Minibinder design against a Micromonospora anti-anti-sigma factor

The starting design is a 71-residue minibinder that lays its first two helices against an anti-anti-sigma factor from Micromonospora, or possibly one domain of that protein. All structures and binding effects described here are predicted by computation rather than measured.

Target sequence: MDDAIGRGALRCDYSDVKAGTRHVTLSGEADLASADQLRSDLTRLLVPARVTCLTLDLTALRHLDCAALAALLAVRETAAAHGQRVVITAAIGTPARVLMLSAVGELFDYPPQPTAPAEFPTPGPSTLRRPSARRPLYPERYGSSARA

Starting binder sequence: DEDKEELIEELFELFKRGLEKAKNPEQAEEFFRIFKRVYARQMRKFRGSPKLRRLLEKRFFSLVRMFRRKV

Computed backbone of the complex, before any changes:
Amino acid sequence: MDDAIGRGALRCDYSDVKAGTRHVTLSGEADLASADQLRSDLTRLLVPARVTCLTLDLTALRHLDCAALAALLAVRETAAAHGQRVVITAAIGTPARVLMLSAVGELFDYPPQPTAPAEFPTPGPSTLRRPSARRPLYPERYGSSARA
Amino acid sequence: DEDKEELIEELFELFKRGLEKAKNPEQAEEFFRIFKRVYARQMRKFRGSPKLRRLLEKRFFSLVRMFRRKV
């Protein structure tokens, strides 16, 4: 009497992290058995008009297959029709490999860009700064109250 | 090169398994639509590599045959 519904294969937990943005942590398995649940849960989180962006953390997913990809794409299509974005912020293991191999991750801005803003002013050989705080030049005089 | 060929083969296996597991023709159509989008992107990505494009085409036609059997 094993109950497939009772195996708890997929969980969707969320929090409202800033105005208009909901962050979702997916855990368990996103596959054929859970794809309808995945589609329904994420669509429900996008219903409030104030929500403009849904961010997904997949690092706790153990599995992601073609049915789950289809569910994610369907959610993205619905969100886009209402001016909403769906973004994958993190994935590891098999789900990450699936997103990269299929290039479906690109539709969710995955992998995240590790660089600073698109325009980095390096006209020739005069740029000399740390990439994180961005600039040279300017690090300590007016933006940085340096202290240990 | 060989790493890119291996990735193409792994991608084919993902969609092959998806089509094999599809519960009905409508789900198979949904999965194949995803694959067509992925295929078009990969063909553009490898436009400078005739070898990789031939591999992609070979795998695409293999999936077309599988899809036709499901619908």

On the binder's first helix, Leu7, Glu10, Leu11 and Leu14 cover the target's Val98, Leu101 and Ser102, while Phe15 meets target Cys66. Lys23, in the following loop, rests against target Leu32. On the second helix, Phe31 and Ile34 cover the target's Cys66, Ala67, Ala70 and Leu73, and Val38 and Arg41 reach its Ser102 and Ala103. Salt bridges join binder Glu10, Glu30 and Arg41 to target Arg97, Arg39 and Glu106, respectively.

Each trial alters the binder and is compared with the incumbent, the best design up to that point.

Trial 1. Against the target, Phe15Leu with Phe31Val makes for a far worse binder in the prediction. In the incumbent both rings touch target Cys66, and Phe31 also covers Ala67 and Ala70. The variant cannot be placed reliably. Smaller side chains may leave this patch underfilled, though the two effects cannot be separated.

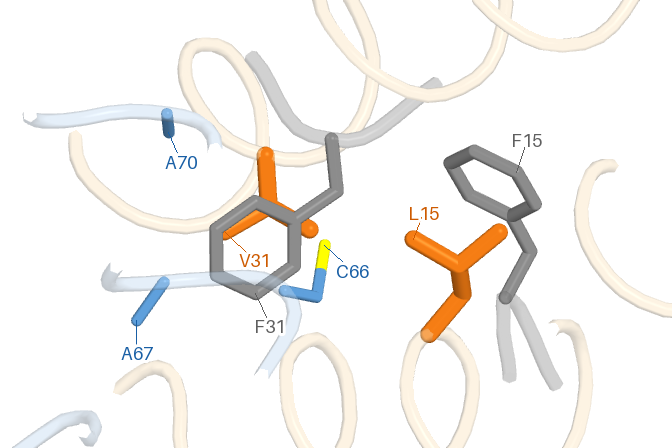
Phe15Leu and Phe31Val beside target Cys66, Ala67 and Ala70, with old side chains in gray, new ones in orange and target residues in blue. Only one of the repeated predictions is pictured each time, with dashes for its possible hydrogen bonds; the text goes by what most predictions agree on, which may be fewer bonds.

Trial 2. Here Lys23Met sharply lowers predicted binding. The loop lysine lies against target Leu32, and with methionine no dependable binding position emerges. Methionine should suit a leucine neighbor, so that contact does not explain the loss. The lysine's charge may matter to the loop itself.

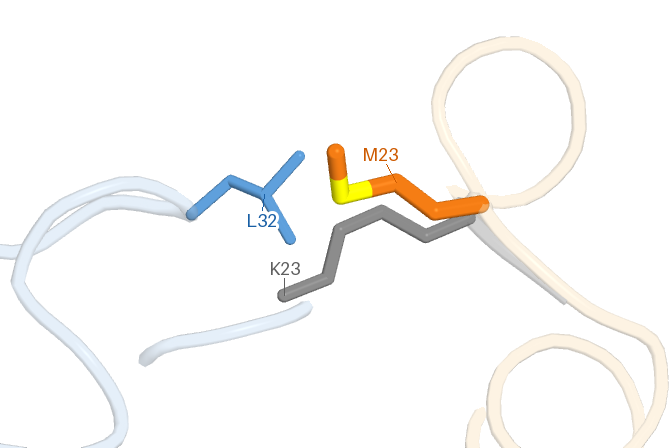
Lys23Met near target Leu32, with the variant laid onto the earlier design's pose.

Trial 3. If the binder is given Leu11Met and Gln27Arg, it will likely bind the target far worse, according to the model. Leu11 sits against target Leu101 and Ser102, while Gln27, on the second helix, only grazes target Leu32. The variant's placement is too uncertain to read new contacts from, and either change could be responsible.

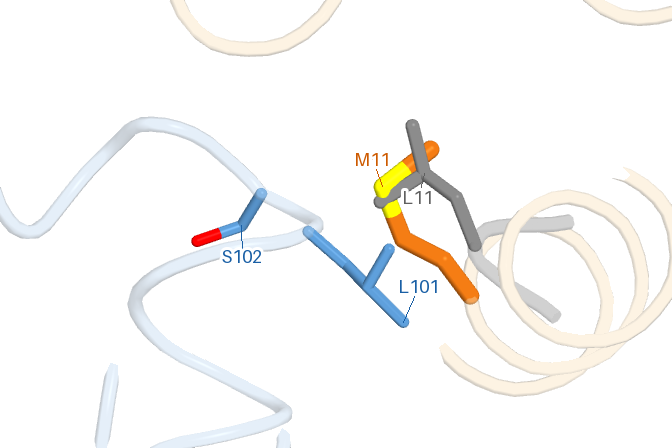
Leu11Met with target Leu101 and Ser102.

Trial 4. The Leu11Met and Leu14Phe variant shows better predicted binding and becomes the incumbent. Met11 keeps the contact with target Ser102 but loosens the one with Leu101. Where Leu14 reaches only target Val98, Phe14 also spans Asp65, Cys66 and Leu69. The ring plausibly fills spare room between two target helices, although neither change is tested alone.

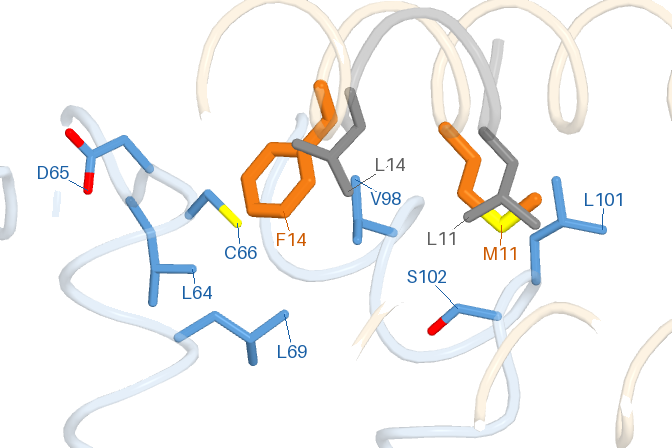
Leu14Phe and Leu11Met among target Asp65, Cys66, Leu69, Val98, Leu101 and Ser102.

Trial 5. Against the target, Ile34Phe with Gly48Lys makes for a much worse predicted binder. Ile34 fits against target Ala70 and Leu73, and Gly48 lies in a loop with no lasting target contact. The model finds no convincing arrangement for the variant. The ring may crowd the interface, or the loop may need glycine's flexibility.

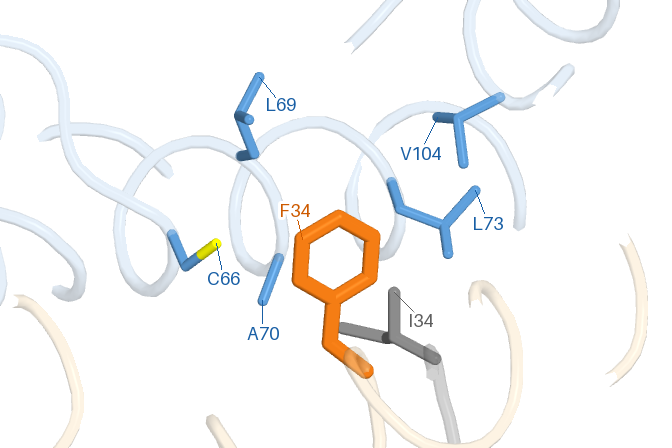
Ile34Phe with target Cys66, Leu69, Ala70, Leu73 and Val104.

Trial 6. Here Leu7Glu greatly raises predicted binding, and the change is carried forward. Leucine and glutamate both lean against target Leu101, and elsewhere binder Arg37 loses a salt bridge to target Glu77, so the contacts do not account for the gain. Glutamate may suit a partly exposed position near the target's positive Arg97, but no salt bridge between them is seen.

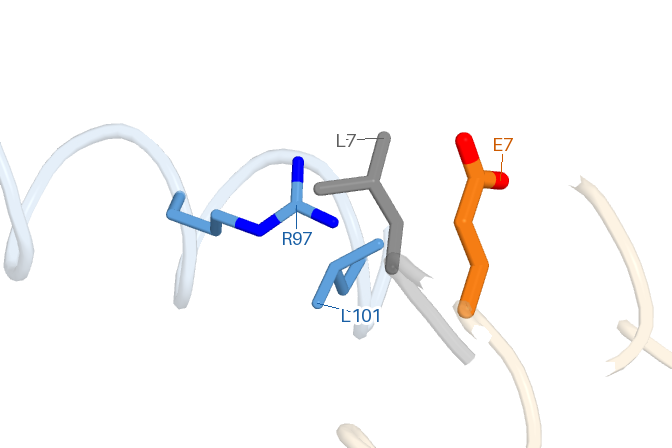
Leu7Glu beside target Arg97 and Leu101.

Trial 7. If the binder is given Arg37Ile, it is expected to bind the target worse. Arg37, on the second helix, extends to target Leu107, whereas isoleucine only skims Glu77 and Val104. Binder Arg33 gains a salt bridge to target Glu77, and binder Arg41 a hydrogen bond to the target's Ala103 backbone, without making up the difference. The short, branched side chain probably lacks reach.

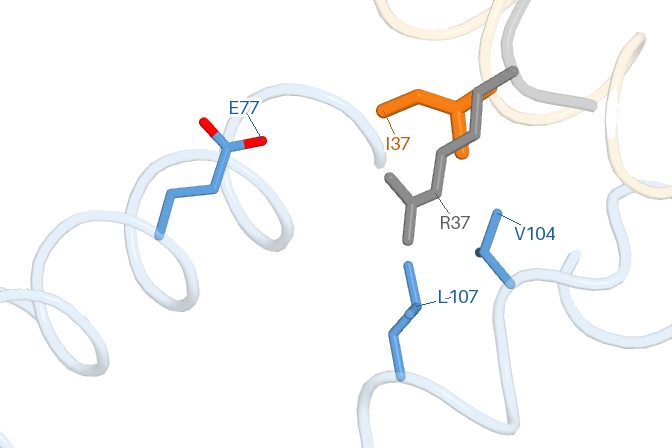
Arg37Ile with target Glu77, Val104 and Leu107.

Trial 8. The Lys21Leu and Arg37Ile variant shows poorer predicted binding. Position 21, on the first helix, brushes target Leu32 with either side chain. Ile37 loses arginine's contact with target Leu107 and finds no stable replacement. Although binder Arg41 now reaches Leu107 and binder Arg33 pairs with target Glu77, the result resembles that of Arg37Ile alone.

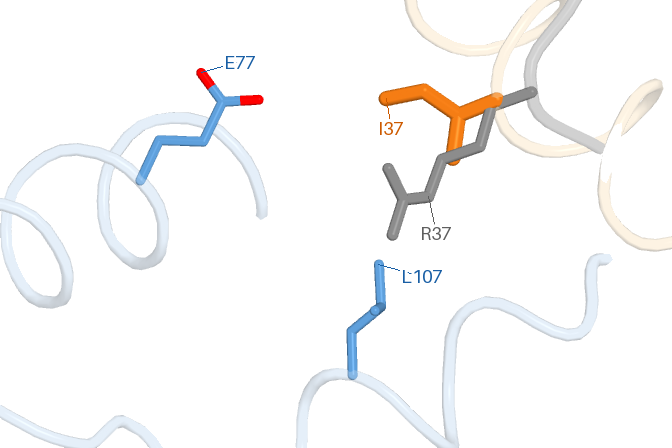
Arg37Ile near target Glu77 and Leu107.

Trial 9. Against the target, Gln27Arg makes for a far worse binder in the model. Glutamine lightly touches target Leu32 and Ala67. Arginine forms a salt bridge with target Asp36 but also brings its positive charge close to target Arg39. Repulsion or added bulk may outweigh the new pairing, and this change could also explain trial 3.

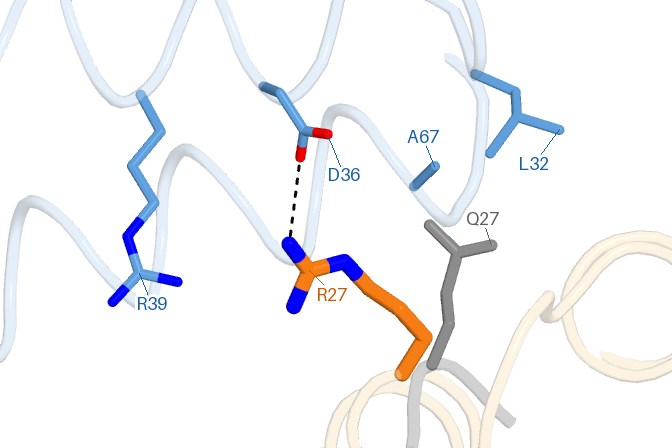
Gln27Arg among target Leu32, Asp36, Arg39 and Ala67.

Trial 10. Here Gln27Arg with Ile34Ala steeply lowers computed binding. Arg27 again pairs with target Asp36 and now presses against Leu32, while Ala34 keeps target Ala70 but cannot reach Leu73. Binder Lys23 leaves target Leu32, and binder Glu30 and Phe31 leave Ala70. New contacts from binder Arg37 and Arg41 do not compensate. Since Gln27Arg is already costly alone, the alanine's share is unclear.

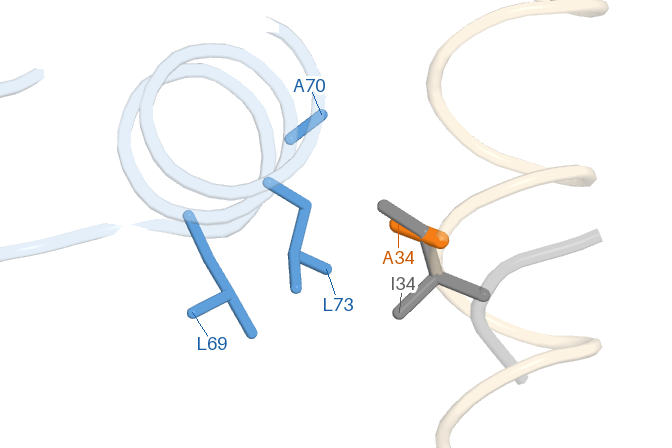
Ile34Ala with target Leu69, Ala70 and Leu73.

Trial 11. If the binder is given Glu30Leu and Arg41Lys, it is predicted to bind the target much worse. Leu30 still touches target Ala70 but gives up the salt bridge to Arg39, and binder Phe31 slips off Ala70. Lys41 preserves arginine's contact with target Ala103 and its salt bridge to Glu106. More is visibly disturbed around position 30, but the cause is not isolated.

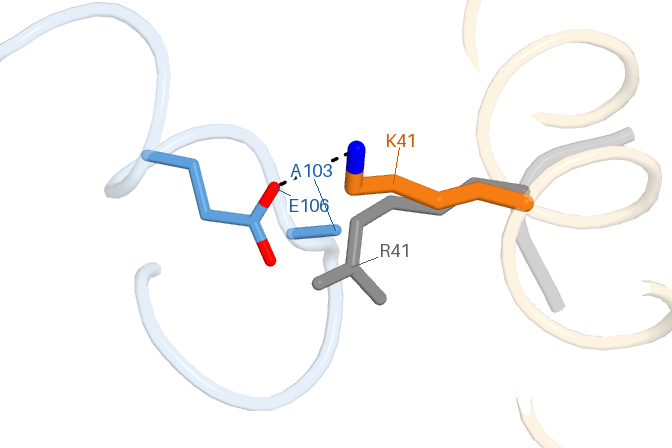
Arg41Lys beside target Ala103 and Glu106.

Trial 12. The Lys21Leu variant shows poorer binding in the prediction. Both side chains make only glancing contact with target Leu32, so the interface offers no clear explanation. A charged residue may simply suit this peripheral position better than a hydrophobic one with little to bury against.

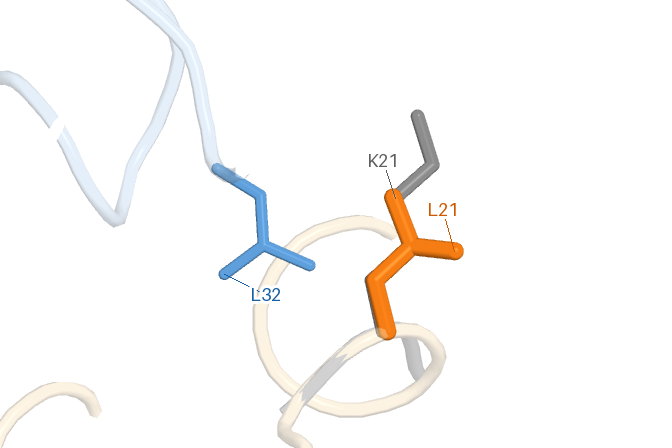
Lys21Leu near target Leu32.

Trial 13. Against the target, Gly18Ala with Gln27Met makes for a far worse predicted binder. Ala18, on the first helix, turns glycine's faint contact with target Cys66 into a firm one, and Met27 does the same at target Leu32. Meanwhile binder Phe31 loses target Ala70. Extra bulk at either position may prop the second helix away from the surface.

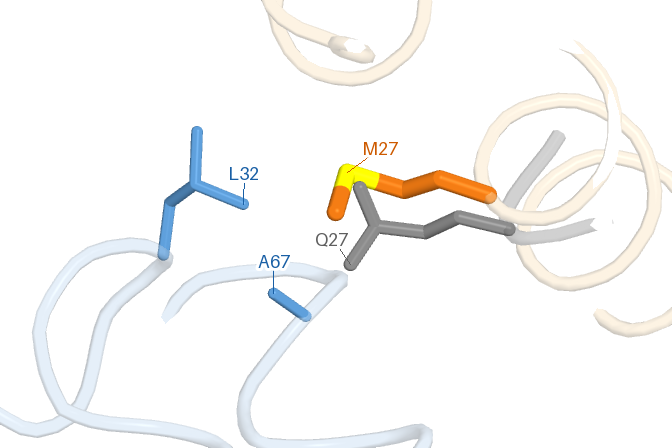
Gln27Met with target Leu32 and Ala67.

Trial 14. Here Glu10Tyr with Arg37Tyr raises predicted binding, giving a new incumbent with a shifted pose. Tyr10 keeps glutamate's contacts with target Arg97 and Leu101, while the salt bridge to Arg97 passes to binder Glu6. Tyr37 retains target Leu107, adds Ala103 and Val104, and hydrogen-bonds to the Ala103 backbone. Binder Gln42 loses its hydrogen bond to the target's Leu101 backbone. Tyrosine seems to offer the reach that isoleucine lacks at position 37, though the credit belongs to the pair.

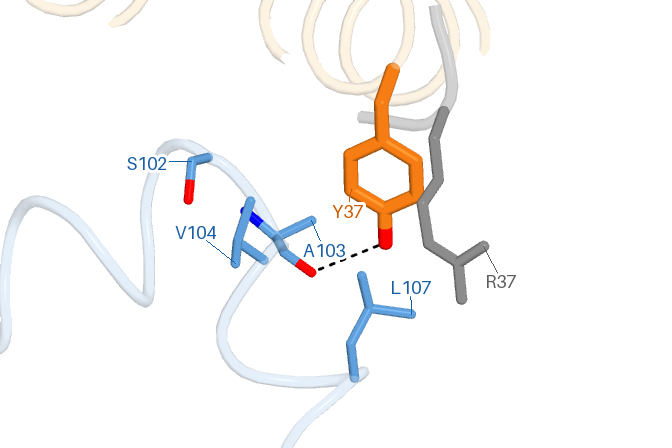
Arg37Tyr with target Ser102, Ala103, Val104 and Leu107.

Trial 15. If the binder is given Glu26Tyr and Glu30His, it will likely bind the target about the same by prediction, and the incumbent stays. Position 26, on the second helix, has no persistent target contact before or after. His30 keeps target Ala70 but drops the salt bridge to Arg39. That bridge appears dispensable here, so its loss alone may not explain trial 11.

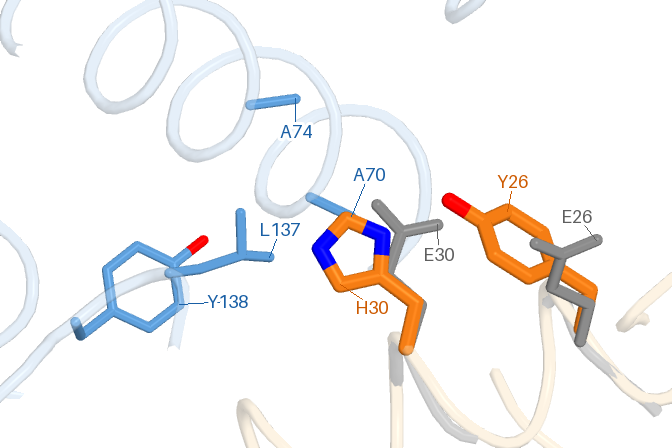
Glu30His and Glu26Tyr with target Ala70, Ala74, Leu137 and Tyr138, the old binder laid onto the new pose.

Trial 16. The Tyr10Arg and Arg41Phe variant shows far poorer predicted binding. Arg10 still lies against target Arg97 and Leu101, but now sets like charges side by side. The pose moves, and binder Glu6 loses its salt bridge to Arg97. Phe41 keeps target Ala103 but cannot pair with Glu106. Both changes worsen the charge match, and either or both may be responsible.

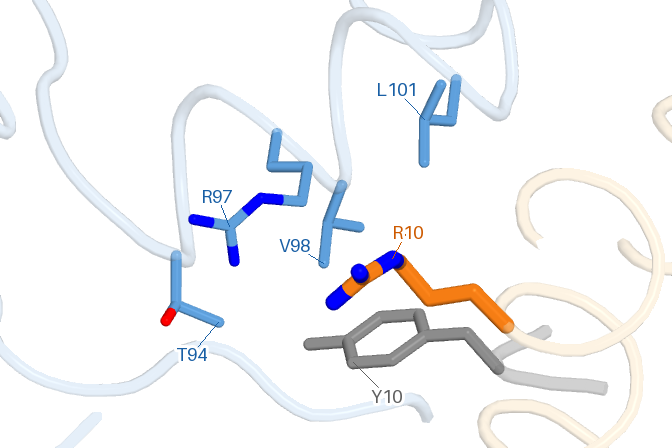
Tyr10Arg among target Thr94, Arg97, Val98 and Leu101.

Trial 17. Against the target, Phe31Val with Ile34Ala makes for a worse binder in the model. Val31 holds target Cys66 but loses Ala67 and Ala70, and Ala34 loses Leu73. As the pose shifts, binder Tyr37 trades target Val104 for Leu73 and a hydrogen bond to Glu77, while binder Lys23 and Glu30 leave target Leu32 and Ala70. The rearrangement apparently cannot replace the missing hydrophobic bulk.

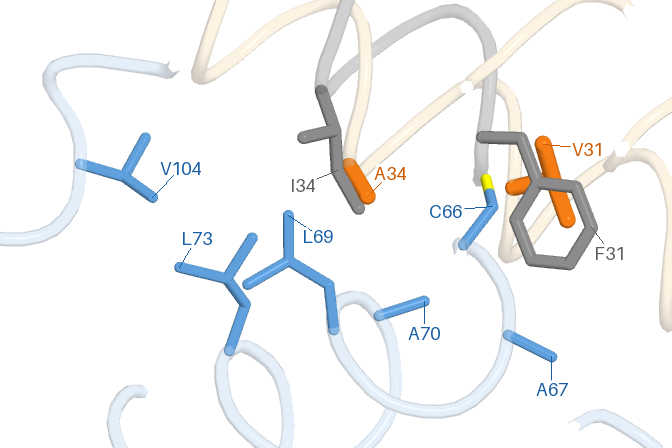
Ile34Ala and Phe31Val with target Cys66, Ala67, Leu69, Ala70 and Leu73.

Trial 18. Here Glu7Ser with Ile34Phe heavily lowers predicted binding. Ser7 still touches target Leu101 but lacks glutamate's charge. Phe34 keeps target Leu73 and exchanges Ala70 for Cys66, Leu69 and Val104. The binder shifts, its Tyr10 gaining target Val98 while its Met11 loses Leu101 and its Tyr37 loses Val104. As in trial 5, the ring may be too large, but the accompanying change could also contribute.

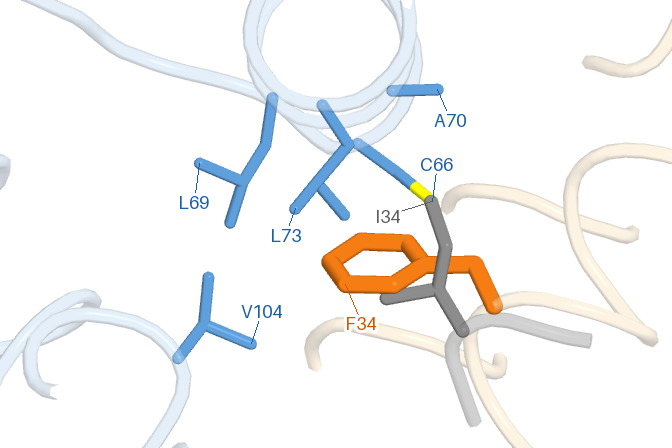
Ile34Phe among target Cys66, Leu69, Ala70, Leu73 and Val104.

The best design overall comes from trial 14 and carries Leu7Glu, Glu10Tyr, Leu11Met, Leu14Phe and Arg37Tyr. It is predicted to bind far better than the starting design, with a confidently modelled interface.

Final binder sequence: DEDKEEEIEYMFEFFKRGLEKAKNPEQAEEFFRIFKYVYARQMRKFRGSPKLRRLLEKRFFSLVRMFRRKV

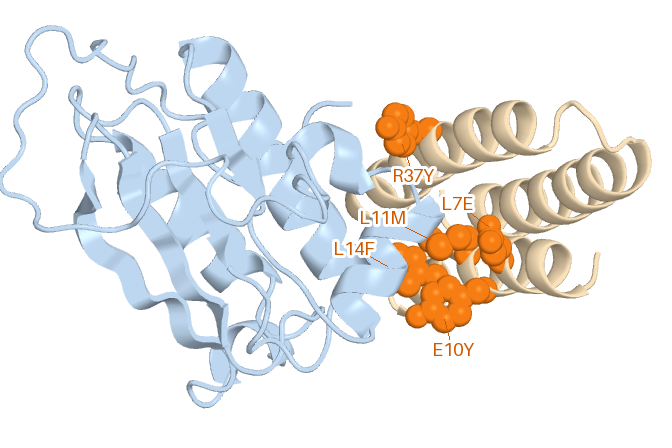
The whole final complex, with the target in pale blue, the binder in pale orange and the side chains that differ from the start as orange spheres.

For this target, the predictions favor a hydrophobic center with well-fitted side chains. Binder Phe14, Phe15 and Phe31 gather around target Cys66, Met11 and Val38 meet target Ser102, and a medium-sized Ile34 covers target Ala70 and Leu73. Position 37 favors a side chain long enough to reach target Leu107, with tyrosine also bonding to the Ala103 backbone. At the rim, the favored arrangement has binder Glu6, Glu7 and Tyr10 around target Arg97 and Leu101, and binder Arg41 facing target Glu106. Position 30 appears to tolerate histidine in place of glutamate.

The predictions argue most directly against arginine at binder position 27, isoleucine at 37, and hydrophobic replacements for Lys21 or Lys23, since each is tested alone. Paired changes also caution against shrinking Phe31, shrinking or enlarging Ile34, and placing positive charge beside target Arg97. An added contact or salt bridge is not enough by itself, and several variants that gain one while loosening the hold on target Ala70 are predicted to bind worse.